Side-chain replacements in a nanobody against a Bacillaceae thioredoxin

The target is a thioredoxin from Bacillaceae: MQEIDNKSAGHELEEQNIGLTYIHTPFCGTCHLARKMLTTIEVMYNRELFKECNASLHPDLMKTYQIKSVPCLLVTHHGEIVEKIYAFHSVPFMYDKLSEYVKK

The starting design is a 120-residue nanobody: EVQLVESGGGLVQPGGSLRLSCAASGFTEVNTSIAWFRQAPGKEREFVAESSFGSQSGYGASVVGRFTMSRDDSKNTVYLQMNSLRAEDTAVYYCAAFPDEAPGDFYPYWGQGTLVTVSS

Computed backbone of the complex, before any changes:
Amino acid sequence: MQEIDNKSAGHELEEQNIGLTYIHTPFCGTCHLARKMLTTIEVMYNRELFKECNASLHPDLMKTYQIKSVPCLLVTHHGEIVEKIYAFHSVPFMYDKLSEYVKK
Amino acid sequence: EVQLVESGGGLVQPGGSLRLSCAASGFTEVNTSIAWFRQAPGKEREFVAESSFGSQSGYGASVVGRFTMSRDDSKNTVYLQMNSLRAEDTAVYYCAAFPDEAPGDFYPYWGQGTLVTVSS
């Protein structure tokens, strides 16, 4: 899972048709499990799908997108919020939920 | 070594029923989420059903009300009862295991798949 660029994170999101950004912190006890679930989904699709973002390093993005807590999967379309996912129930659940966004 | 073996696929008429089985072996502690996925020719893999440890079964929108999961813990086997089958249910059906606690990577374990054909 590739880290979002610290210098141009806002522009990167605005340029993406569909952006899938995993938001975490080093001090989040449940973030390790959520990251493993998303990594498993990348294995299932056999390609990279997600960027990761350390919320502590990107306070302006957290404010812009009104991220309430971590872990969070932020779904954007040309930088606009489509969905903010805070509930990581299971790999099959997340796979099903993301299937409409993970088109080619 | 973890193995998943699907069985019960075949040819069935529209409106018919079929029961798929997924026999699991090689798990040392069974707190494993078992799910069914399917893939039709030229389409992406689709979630069908899940039975999580300690949770209710979940179903994909296209199959809810028609498909039912059950589990026989004594045989370490998960079943998918498929009723009111339609042509769009034609696919290869895969069972997958998602262990809750695995050292290292979260690799799902996949069966080989079993073909279900719904045709008049």

Structures and outcomes are computed, so every change in binding is a prediction rather than a measurement. Residues are numbered sequentially along each chain, not by an antibody scheme.

The nanobody sits against two helical stretches of the target. Its Ala35, Phe37, Phe47, Glu50 and Phe98 surround target Pro92, while Phe37, Phe98 and Trp110 cover target Met44. Binder Glu50 hydrogen-bonds to target Ser90, and the backbone of binder Arg45 to target Tyr95. The CDR3 loop runs along target Lys36, Thr40 and Val43. Each variant is compared with the template, the best design so far.

1. Should CDR3 phenylalanine 106 be changed to glutamate, recognition of the target is predicted to deteriorate. Phe106 rests against target Lys36 and makes a backbone hydrogen bond to Thr40. The variant has no reliable pose, but a charged group is plausibly a poor substitute for this nonpolar contact, even near a lysine.

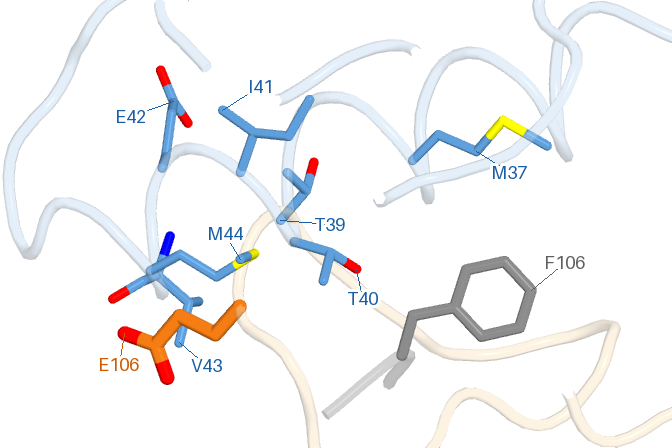
Phenylalanine 106 to glutamate, laid onto the earlier pose near target Thr39, Thr40 and Val43, with the old side chain gray, the new one orange and target residues blue. The close-ups each come from a single predicted structure, whose polar contacts are dashed; the discussion ignores those that don't recur across predictions.

2. Phenylalanine 98 to leucine, in CDR3, yields a looser predicted binder. The ring spans target Met44, Val91 and Pro92. The variant cannot be placed with confidence; leucine is also hydrophobic, but may be too small to bridge these residues.

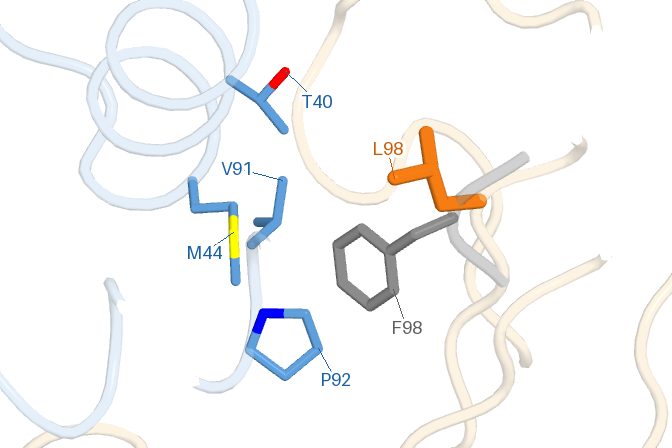
Phenylalanine 98 to leucine, laid onto the earlier pose by target Met44, Val91 and Pro92.

3. With CDR3 proline 108 changed to asparagine, affinity is estimated to be lower than the template's. Pro108 lies against target Thr40, and no dependable pose emerges without it. Asparagine may sacrifice both a nonpolar contact and proline's restraint on the loop.

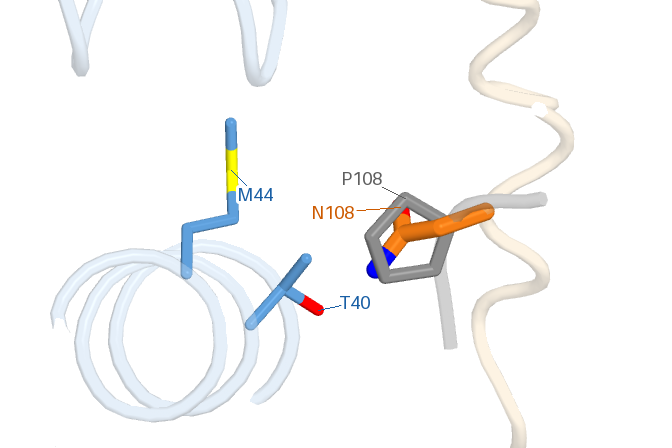
Proline 108 to asparagine, with target Thr40 and Met44.

4. If the binder is given phenylalanine 98 to methionine, it is predicted to bind worse. The pose is again uncertain. A flexible hydrophobic chain apparently cannot stand in for a flat ring over target Met44, Val91 and Pro92.

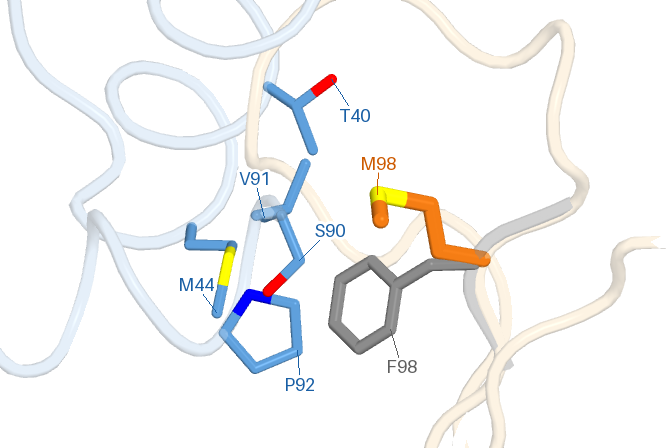
Phenylalanine 98 to methionine, laid onto the earlier pose by target Met44, Val91 and Pro92.

5. Changing phenylalanine 98 to arginine hurts predicted binding and leaves no trustworthy pose. Arginine would bring charge into a nonpolar patch. Since leucine and methionine also fall short, the ring's shape probably matters as well as its hydrophobicity.

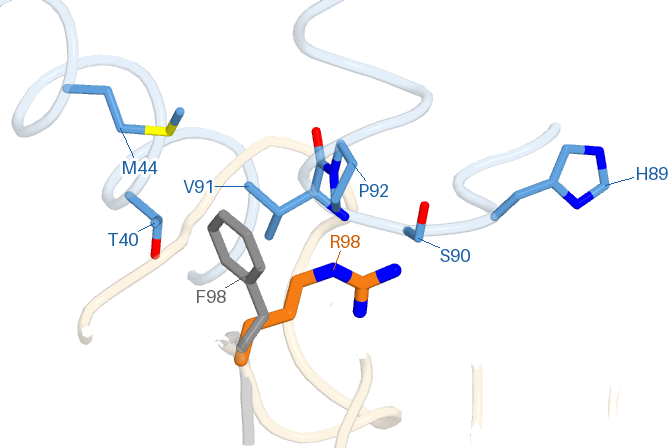
Phenylalanine 98 to arginine, laid onto the earlier pose by target Met44, Ser90, Val91 and Pro92.

6. Should CDR3 tyrosine 107 become glutamine, recognition is expected to improve. Both side chains lie against target Val43, so the contacts do not explain the gain, though the ring is evidently dispensable. Gln107 enters the template.

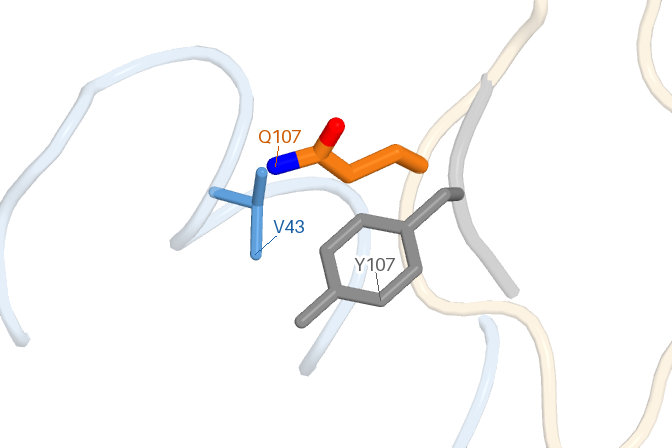
Tyrosine 107 to glutamine, with target Val43.

7. Glycine 58 to histidine, in CDR2, yields a tighter predicted binder. Glycine makes no consistent contact, whereas histidine packs against target Phe93 and hydrogen-bonds to Asp96. A ring bearing polar nitrogens seems well matched to this pairing of aromatic and acidic residues. His58 is carried forward.

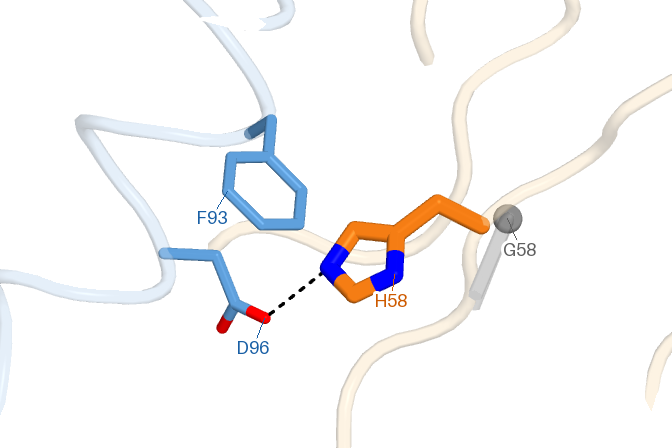
Glycine 58 to histidine, with target Phe93 and Asp96.

8. The phenylalanine 106 to valine variant has a higher estimated affinity than the template. By now Phe106 only grazes target Thr40; valine packs against Thr39 and Thr40 and makes a backbone hydrogen bond to the latter. Binder Ala102 gains a backbone bond to target Lys36, although Gln107 leaves target Val43. A compact nonpolar side chain may let the loop settle closer. Val106 is kept.

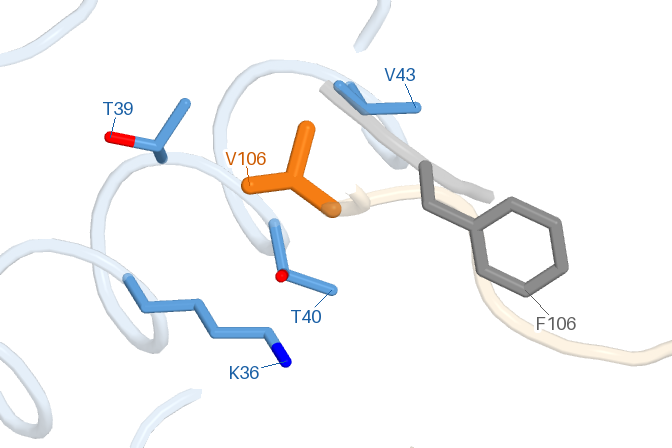
Phenylalanine 106 to valine, with target Lys36, Thr39, Thr40 and Val43.

9. Given threonine 32 to histidine in CDR1, the binder is expected to bind much as before. Neither residue engages the target steadily, so the added ring appears to have no partner. The template keeps Thr32.

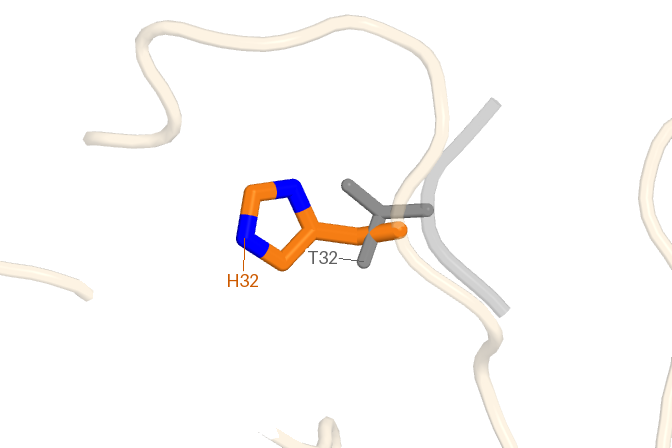
Threonine 32 to histidine, with no target residue near enough to draw.

10. Changing CDR3 aspartate 100 to glutamate is about neutral for predicted binding. Aspartate brushes target Leu33 and Lys36, and glutamate only Lys36. The longer acid finds no firm pairing with the lysine, and Asp100 stays.

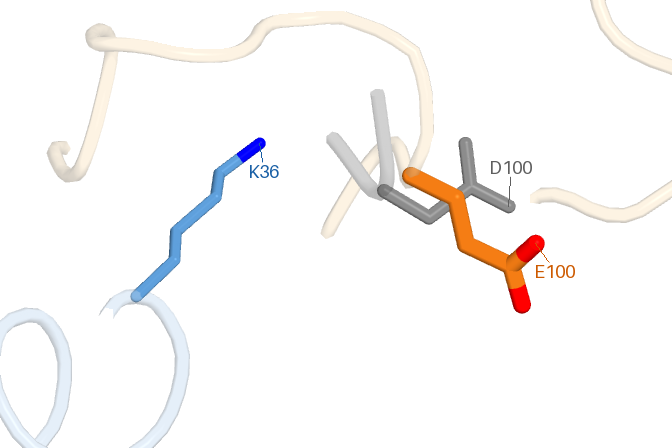
Aspartate 100 to glutamate, with target Lys36.

11. Should CDR3 proline 103 become asparagine, recognition is predicted to continue essentially unaltered. Proline's faint contact with target Lys36 disappears, and a backbone hydrogen bond to that lysine passes from binder Ala102 to Glu101. The loop seems to trade one bond for an equivalent, and Pro103 stays.

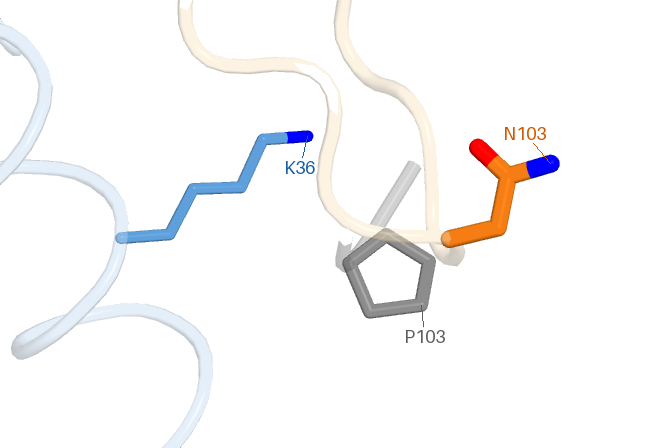
Proline 103 to asparagine, with target Lys36.

12. Aspartate 105 to glycine, in CDR3, yields a tighter predicted binder. Aspartate scarcely reaches target Lys36, while glycine makes a backbone hydrogen bond to Thr39. Binder Gln107 returns to target Val43 and hydrogen-bonds to its backbone. Binder Phe37, Glu44 and Phe98 lose contact with target Pro92, Lys104 and Thr40, respectively. Removing the side chain probably frees the loop to fit the helix, outweighing those losses. Gly105 joins the template.

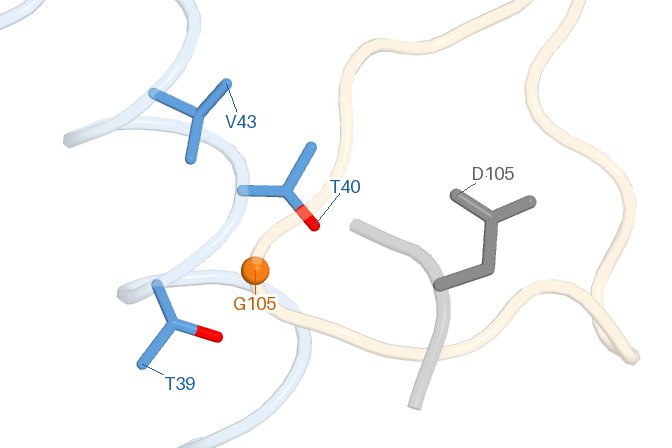
Aspartate 105 to glycine, with the old binder laid onto the new pose by target Thr39, Thr40 and Val43.

13. The glycine 105 to glutamate variant has a lower estimated affinity than the template. Its backbone bonds to target Lys36 instead of Thr39, and Gln107 loses both contacts with target Val43. Binder Phe37 regains target Pro92, and binder Glu44 packs and bonds with target Lys104, without compensating. Both acids trail glycine here, so bulk, charge or reduced backbone freedom could be responsible.

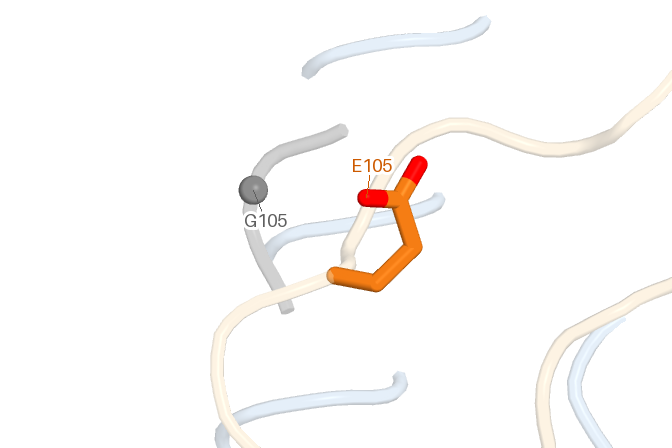
Glycine 105 to glutamate, with the old binder laid onto the new pose and no target residue near enough to draw.

14. If CDR1 serine 33 is changed to aspartate, the binder is predicted to bind about equally well. Serine has no regular partner, and aspartate only skims target Ser90, apparently too lightly to matter. Ser33 stays.

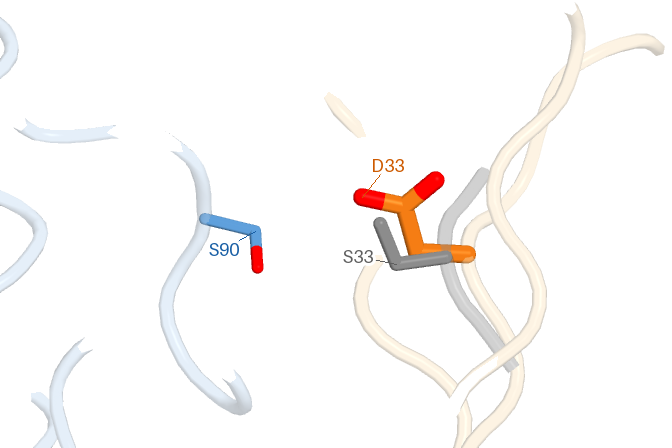
Serine 33 to aspartate, with target Ser90.

15. Changing CDR3 proline 99 to isoleucine hurts predicted binding. Neither residue holds a contact with the target, but binder Asp100 and Ala102 lose their backbone bonds to target Lys36, and Gly105 its bond to Thr39. Phe37 gains target Pro92, and Val106 gains Val91 and a backbone bond to Thr40, yet these do not compensate. Proline probably acts indirectly by shaping the loop.

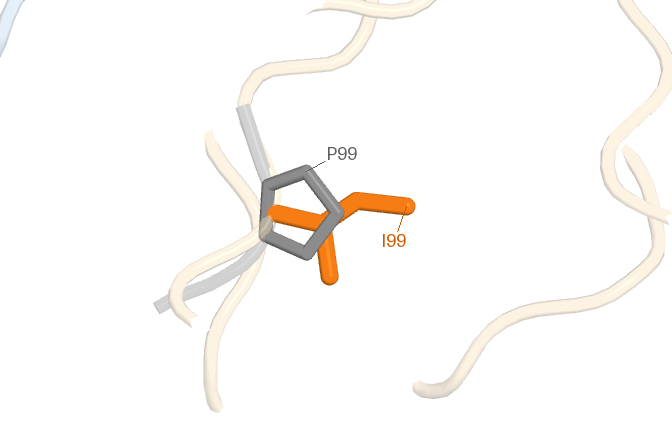
Proline 99 to isoleucine, with no target residue near enough to draw.

16. Should valine 106 become leucine, recognition is expected to deteriorate. Valine now only lightly touches target Thr40 and Val43, whereas leucine packs against Thr39 and Val43. Binder Phe37 and Pro108 also gain contact with target Pro92 and Thr40, respectively. However, binder Ala102, Gly105 and Gln107 lose their hydrogen bonds to the target. As with phenylalanine, extra bulk may keep the loop from seating.

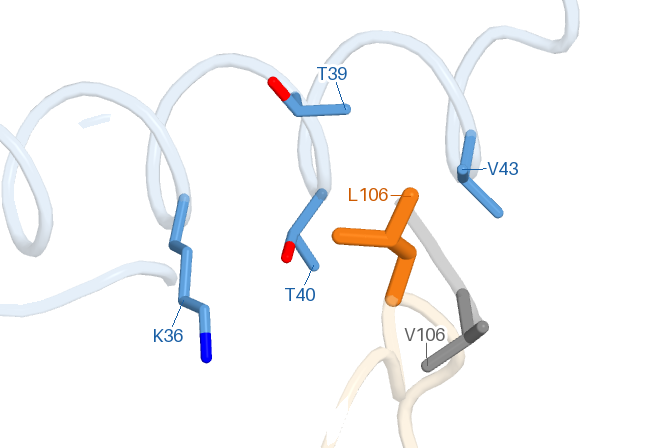
Valine 106 to leucine, with target Lys36, Thr39, Thr40 and Val43.

17. Glutamine 107 to valine yields a far looser predicted binder. Glutamine packs against target Val43 and bonds to its backbone; valine hardly reaches it and has no polar side-chain group. Although binder Phe98 gains target Thr40, binder His58, Asp100 and Gly105 lose their bonds to target Asp96, Lys36 and Thr39. The amide may anchor the wider pose, which would also fit glutamine's advantage over tyrosine.

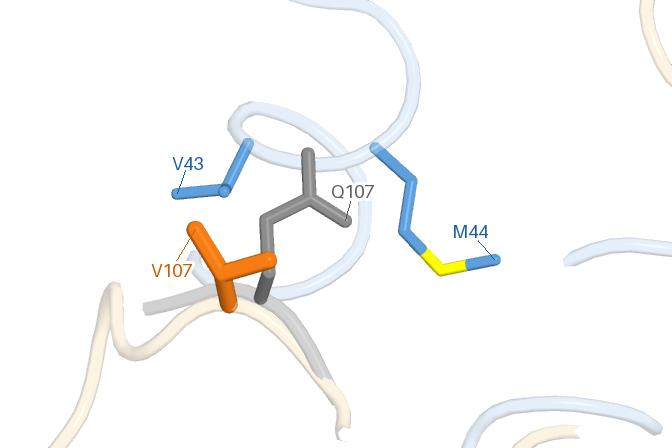
Glutamine 107 to valine, with target Val43 and Met44.

The best design is variant 12, which carries His58, Gly105, Val106 and Gln107: EVQLVESGGGLVQPGGSLRLSCAASGFTEVNTSIAWFRQAPGKEREFVAESSFGSQSHYGASVVGRFTMSRDDSKNTVYLQMNSLRAEDTAVYYCAAFPDEAPGGVQPYWGQGTLVTVSS

It is predicted to bind far better than the starting design, with moderate confidence in the modelled interface.

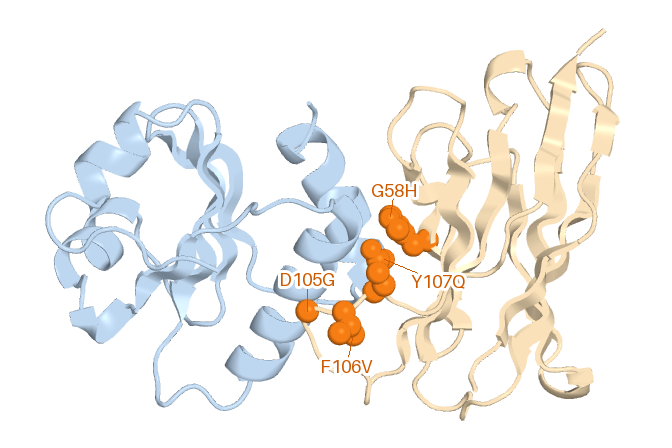
The whole final complex, with the target pale blue, the binder pale orange and side chains that differ from the start as orange spheres.

Against this target, the predictions favor a hydrophobic center over Met44, Val91 and Pro92, covered by the binder's Phe98. Binder Phe37, Phe47 and Trp110 surround that center, though they are untested. Beside it, a histidine at binder position 58 serves both target Phe93 and Asp96.

Along the helix from target Lys36 to Val43, the predictions favor a close-lying CDR3 that hydrogen-bonds largely through its backbone. That means glycine at 105, a compact valine at 106, glutamine at 107 and prolines retained at 99 and 108. The replacements tried at binder positions 32, 33, 100 and 103 make little difference. The things to avoid are losing the ring at 98, acids at 105 or 106, extra bulk at 106, and a short nonpolar side chain at 107. Added packing is generally not favored when it costs the loop its hydrogen bonds.